The target was bacterial triosephosphate isomerase.

Target sequence: MKKIFAANWKLFKSPKETREFFGQFKELAGKATGEVVFFPSAISLEAASESLKGTSIKFGAQNCYFQAQGAFTGENSAQVVKDLGGSYVLIGHSERRAIFGEGDALVADKVAFVQGLGLTPMLCIGETLQERESAKTFRVLETQLNLGLAKADKTKPVVVAYEPVWAIGTGKVATPEQVAETHTDVFNILKALGFETAPILYGGSVKPDNAAGLIKQPHVNGFLVGGASLEAKSFSEIASV

Starting binder sequence: SKYNYSAARREAGKEKFLAYLRQRVARERRAGEPIDHGTIALILRLVLENDGFTQAEINREVRAFLASV

The predicted pose of the binder on its target:
């Protein structure tokens, strides 16, 4: 299975900064050992599209609504992402769940809609620290997968990104043992649901100095990288493992 | 079915998911956790509904599985 190295820029980088980043990154991209995907903010998607023309580098949106157009002030169309040459949409990121109240029913609608456009949903799952310390990790992830994929087409691509919430932006990283156990559980749930070919990415404080150890763990098919993806050299080193 | 899956694909998917649920029950028992019949019923219904099973088929499968655990 080809690895996927995904960059979640969150609320960083203007269109100008996006063009500058890709000016640097394109010179480094040949070192990547898998597919490279960027998720700029909505206002920078067109700059990314233009910068990446003629390359093998992919991009997508950090969110969408589950309609192609309409009276949804503030939302972004995945149809437009597709028209720009985008390939992916991040769905159900923990920040959207926690800050904006997105629930699994909305996540399921977005997953099905994105698949219907011929784009690949990247479904984000993850447990809080309290849920892990209370031995609830498996049940939390099982629920997020079952509900988030409840409307999904099993014959179309899906990518799953496991990001323990306690590792996102904290400098805390799951131990190799936690990664191995949790990614194996996620794989077995996906297999039972008919999504056994879905790549499973690890996210949460991935950096150049820990990426090689993390990629070796069972069922780690790549990374979803936050802060370390904002610098071209750093992300190139992560994507080269 | 919603995605027009073949009868063979639906049956294979059902058997895979039932095998998974048996392993889930075993995991809960090893952990000393009570079996969460409500959640098991919910996720089994959702999987079979998305695959295009009828409500009668779903009810039968849920009852049979819960009786077996």
């Amino acid at each position: 299975m080809k690895k996927i190295f995904a960059a979640n820029w969150k609320l960083f980088k203007s269109p100008k900064e996006t063009r500058e980043f890709f000016g640097q990154f394109k010179e480094l991209a040949g070192k990547a050992t898998g597919e490279v995907v960027f998720f700029p903010s909505a206002i920078s998607l067109e700059a990314a599209s233009e910068s990446l023309k003629g390359t093998s580098i992919k991009f997508g949106a950090q969110n969408c609504y589950f309609q192609a157009q309409g009276a949804f002030t503030g939302e972004n169309s995945a149809q437009v992402v597709k028209d720009l040459g985008g390939s992916y949409v991040l769905i159900g990121h923990s920040e959207r769940r926690a800050i904006f109240g997105e629930g699994d029913a909305l996540v399921a609608d977005k997953v099905a809609f994105v698949q219907g456009l011929g784009l690949t949903p990247m479904l984000c799952i993850g447990e809080t620290l309290q849920e892990r310390e209370s031995a609830k990790t498996f049940r939390v992830l099982e629920t997020q997968l079952n509900l988030g994929l409840a409307k999904a087409d099993k014959t179309k691509p899906v990518v799953v990104a496991y990001e323990p919430v306690w590792a996102i932006g904290t400098g805390k990283v799951a131990t190799p043992e936690q990664v191995a156990e949790t990614h194996t559980d996620v794989f077995n749930i996906l297999k039972a649901l008919g999504f056994e070919t879905a790549p499973i990415l690890y996210g949460g404080s991935v950096k150049p100095d820990n990426a090689a150890g993390l990629i070796k763990q069972p069922h780690v098919n790549g990374f979803l990288v936050g802060g370390a993806s904002l610098e071209a050299k750093s992300f190139s080193e992560i994507a080269s493992v | 079915s919603k995605y027009n899956y073949s009868a063979a694909r639906r049956e294979a998917g059902k058997e895979k998911f039932l095998a998974y649920l048996r392993q889930r029950v075993a995991r809960e028992r090893r952990a000393g956790e009570p079996i969460d019949h409500g959640t098991i019923a919910l996720i089994l219904r959702l999987v079979l509904e998305n695959d295009g099973f009828t409500q009668a088929e779903i009810n039968r499968e849920v009852r049979a599985f819960l009786a077996s655990v």

Every structure and binding outcome described here came from computation, not from experimental measurement.

## Mutant 1: K2Y+Y20H

The binder mutant K2Y+Y20H ranked lower than the starting sequence, its parent. Loop residue K2 had only grazed target K151, whereas Y20, in helix 1, had packed against target F138, E142, I189 and A192 and hydrogen-bonded to E142. The mutant could not be placed reliably on the target. Loss of the tyrosine was the likelier cause, although neither mutation was tested alone.

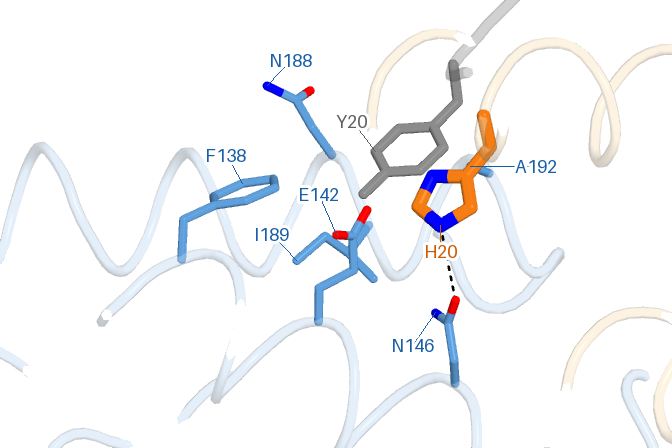
Y20H near target F138, E142, I189 and A192, with the old side chain gray, the new one orange and target residues blue. In every panel, a dashed line is a polar contact in that particular model; the text counts only contacts that most of the models share.

## Mutant 2: Y20L

Y20L also came out behind in the prediction. Leucine kept the position hydrophobic, but lacked both the ring that had rested on the target and the hydroxyl that had reached target E142. No dependable binding geometry emerged, suggesting that hydrophobicity alone was insufficient here.

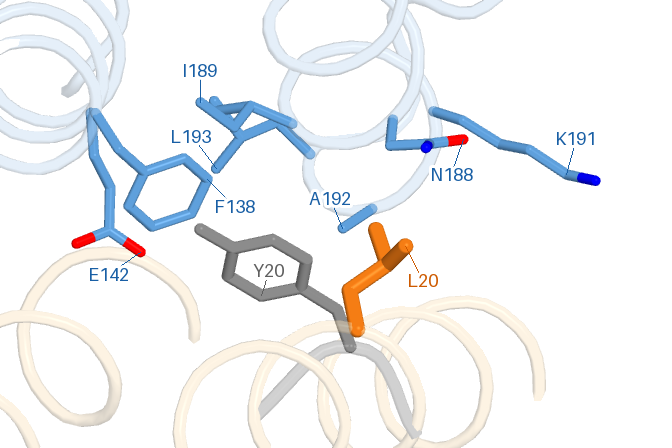
Y20L, overlaid on the parent's pose, near target F138, E142, I189 and A192.

## Mutant 3: Y5M

The loop mutation Y5M was predicted to be damaging. Binder Y5 had lain against target K154, hydrogen-bonding to its backbone and to target D153. Methionine offered no comparable polar group, which may explain why the mutant's placement was uncertain.

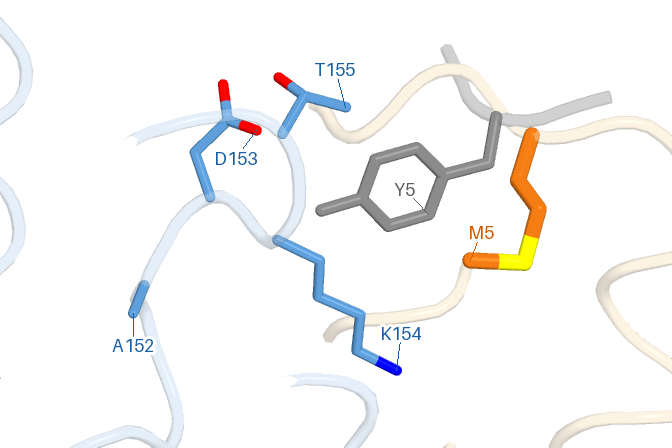
Y5M beside target A152, D153, K154 and T155.

## Mutant 4: R27W

With R27W in helix 1, the binder ranked lower. Arginine had done two jobs, packing against target F138 and forming a salt bridge with target D185. Tryptophan might have supplied the packing but not the charge, and no trustworthy model of its contacts was obtained.

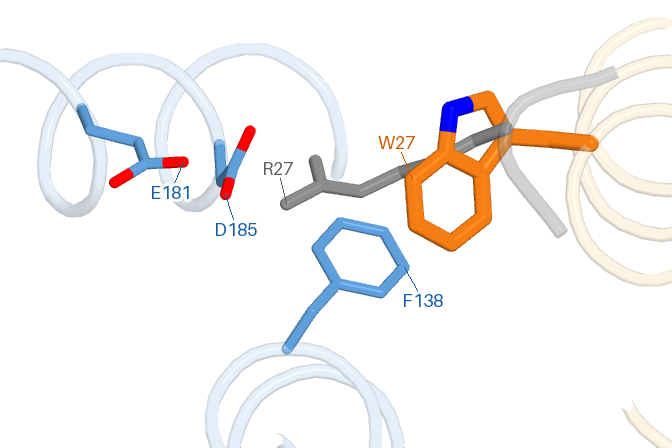
R27W near target F138, E181 and D185.

## Mutant 5: K16E

The charge reversal K16E came out behind the parent sequence in the prediction. Binder K16, in helix 1, had formed a salt bridge with target E196. The mutant had no well-defined pose, but repulsion between the two glutamates was a plausible cause.

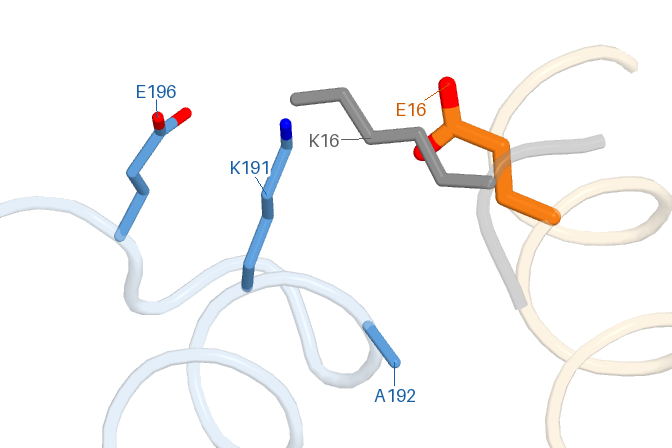
K16E near target K191, A192 and E196.

## Mutant 6: D36Y

D36Y ranked below the parent sequence. The aspartate, in a binder loop, had paired with the positive charge of target R139. A bulky, neutral tyrosine could not form that salt bridge, perhaps explaining why the complex was no longer modelled with confidence.

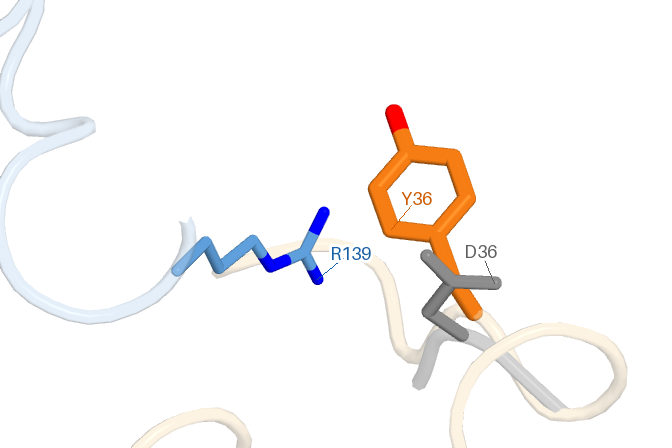
D36Y, overlaid on the parent's pose, beside target R139.

## Mutant 7: N50I

In helix 2, N50I was predicted to be damaging. Asparagine had packed against target A150 and K151 and hydrogen-bonded to the backbone of target A150 and A152. The new contacts were unresolved, but isoleucine would presumably have left those backbone groups without a partner.

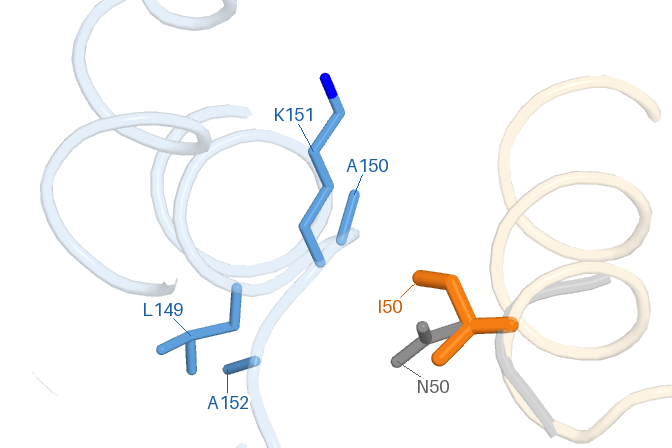
N50I, overlaid on the parent's pose, near target A150, K151 and A152.

## Mutant 8: I43K

The prediction put I43K behind the parent sequence. Binder I43 had provided a nonpolar contact from helix 2 to target N146. The mutant found no convincing fit, possibly because lysine brought a charge into a packing site near the positive target R139.

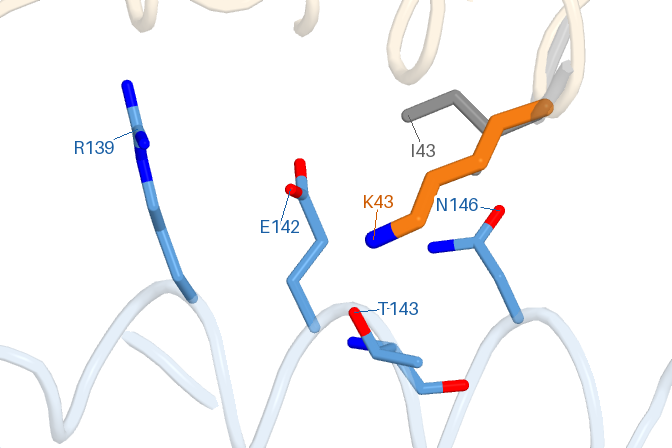
I43K, overlaid on the parent's pose, near target R139, E142, T143 and N146.

## Mutant 9: R9D+E28W

Two helix 1 mutations, R9D+E28W, together ranked lower. Binder R9 had made only marginal contact with target K154 and T155, while E28 had formed a salt bridge with target R139. Losing that bridge may have mattered, but the mutant's pose was unreliable and the two effects could not be separated.

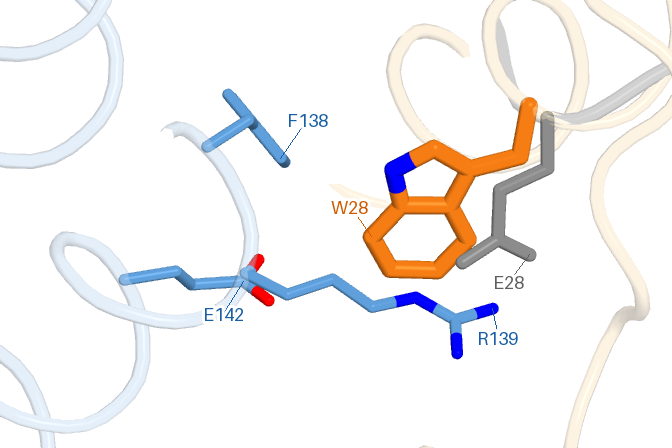
E28W, overlaid on the parent's pose, near target F138, R139 and E142.

## Mutant 10: N50M

N50M came out behind in the prediction. Although more flexible than isoleucine, methionine likewise gave no secure placement. The two results suggested that binder position 50 depended on its hydrogen bonds to the backbone of target A150 and A152.

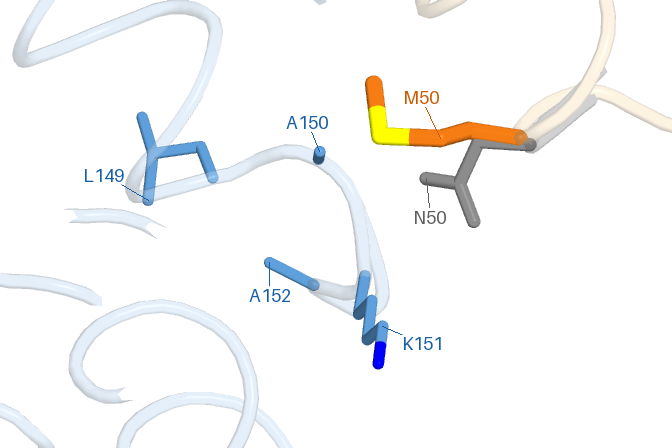
N50M, overlaid on the parent's pose, near target A150, K151 and A152.

## Mutant 11: L46H

L46H, in helix 2, was predicted to be damaging, so the starting design remained the parent sequence. Leucine had merely brushed target L147, and the histidine mutant could not be positioned with any certainty. So slight a contact did not explain the result.

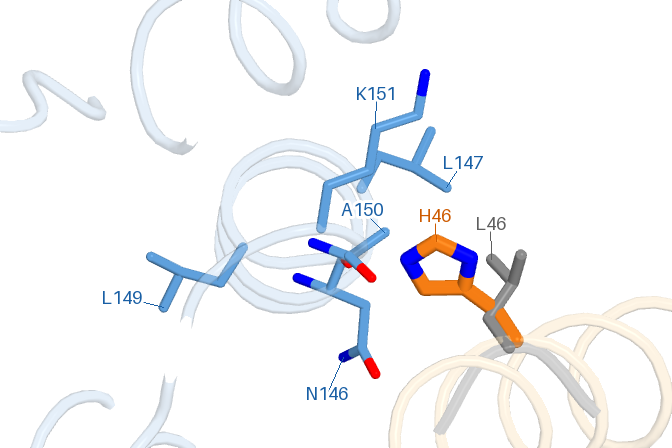
L46H near target N146, L147 and A150.

## Mutant 12: F17Y

F17Y, in helix 1, ranked far higher and became the parent sequence. Tyrosine preserved phenylalanine's packing against target A192 and L193 and added a hydrogen bond to target N146. Since the side chains differed by only a hydroxyl, the gain probably came from satisfying a polar group beside the hydrophobic patch.

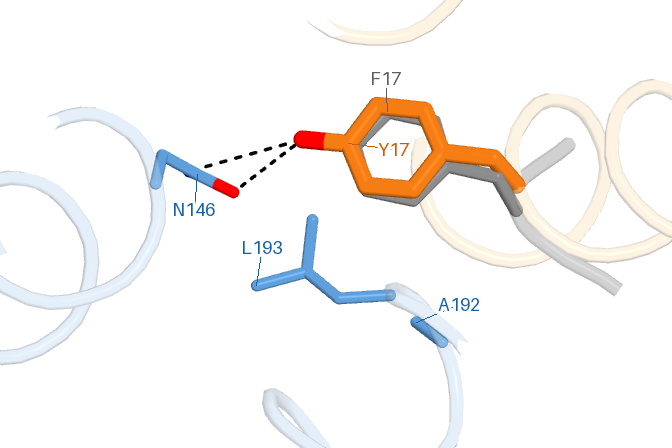
F17Y near target N146, A192 and L193.

## Mutant 13: K16R

Added to F17Y, K16R was predicted to be advantageous and was carried forward. In the parent sequence, lysine had packed against target A192 and formed a salt bridge with target E196. Arginine kept the packing and the positive charge but lost the bridge, so the contacts did not account for the improvement.

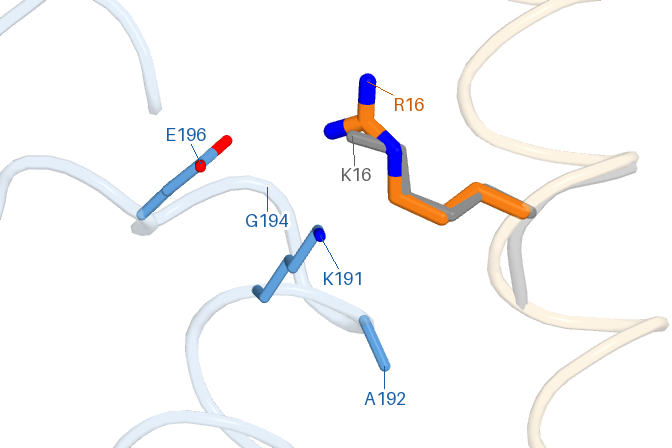
K16R near target K191, A192, G194 and E196.

## Mutant 14: R16F+Y17F

R16F+Y17F came out far behind in the prediction, and the parent sequence kept R16 and Y17. The mutations removed both the charged side chain beside target A192 and the hydroxyl bonded to target N146, and no credible pose remained. The earlier F17Y result implicated the hydroxyl, but the share due to R16F was unknown.

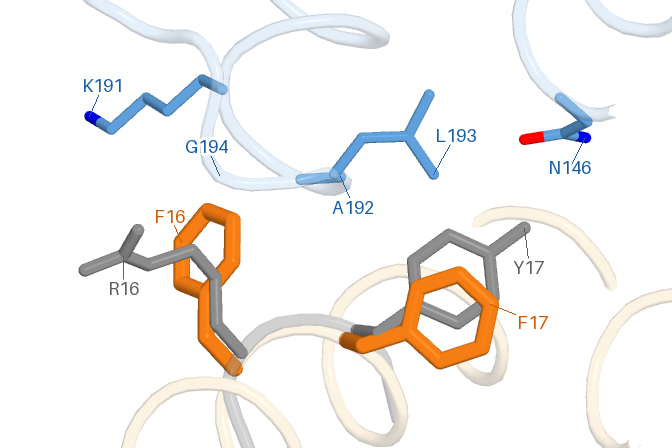
R16F+Y17F, overlaid on the parent's pose, near target N146, A192 and L193.

## Mutant 15: E28D+I43F

The prediction placed E28D+I43F far ahead, and both mutations were retained. The shorter D28 maintained the salt bridge with target R139. Where I43 had touched target N146 and L147 in the parent sequence, F43 also covered E142 and T143. Elsewhere, binder R27 regained its salt bridge with target D185. Broader packing by the aromatic ring was a reasonable explanation, but neither mutation could be credited separately.

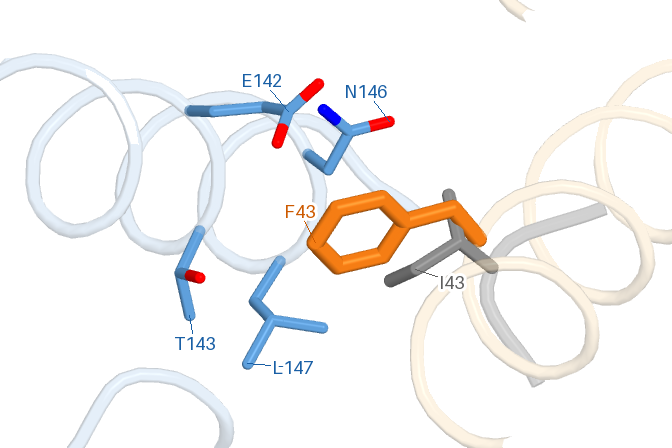
I43F near target E142, T143, N146 and L147.

## The resulting design

The best design carried K16R+F17Y+E28D+I43F, ranked far higher than the start and had a confidently predicted interface.

Final binder sequence: SKYNYSAARREAGKERYLAYLRQRVARDRRAGEPIDHGTIALFLRLVLENDGFTQAEINREVRAFLASV

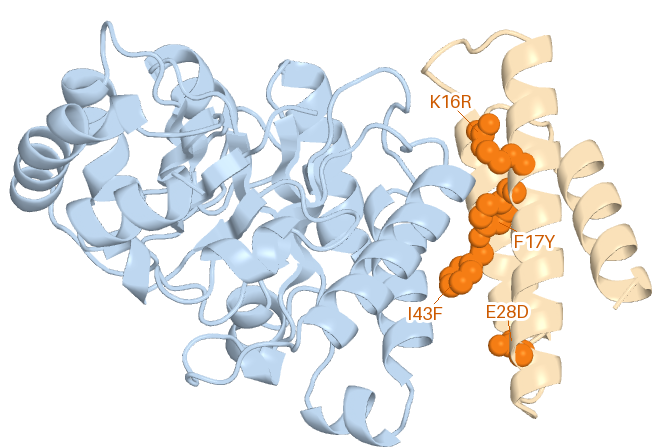
The final complex, with the target pale blue, the binder pale orange and side chains that differ from the start as orange spheres.

The predictions favored aromatic side chains against the target's helices. Binder Y17 and Y20 each combined ring packing with a hydrogen bond, to target N146 and E142 respectively. Binder F43 spread across the surface from target E142 to L147, and the nonpolar L46 met target A150. The target loop from A150 to K154 was best served by hydrogen-bonding side chains, supplied by binder Y3, Y5 and N50.

Around these contacts, the models favored complementary charges. Binder R24 and R27 paired with target E142 and D185, binder D28 and E33 with target R139, and binder D51 with target K154. Arginine was the preferred residue tried at binder position 16.

The binder changes to avoid, according to the predictions, were replacing hydrogen-bonding residues at 5, 17, 20 or 50 with nonpolar ones, exchanging the charges at 27 or 36 for aromatics, reversing the charge at 16, and placing lysine at 43 or histidine at 46.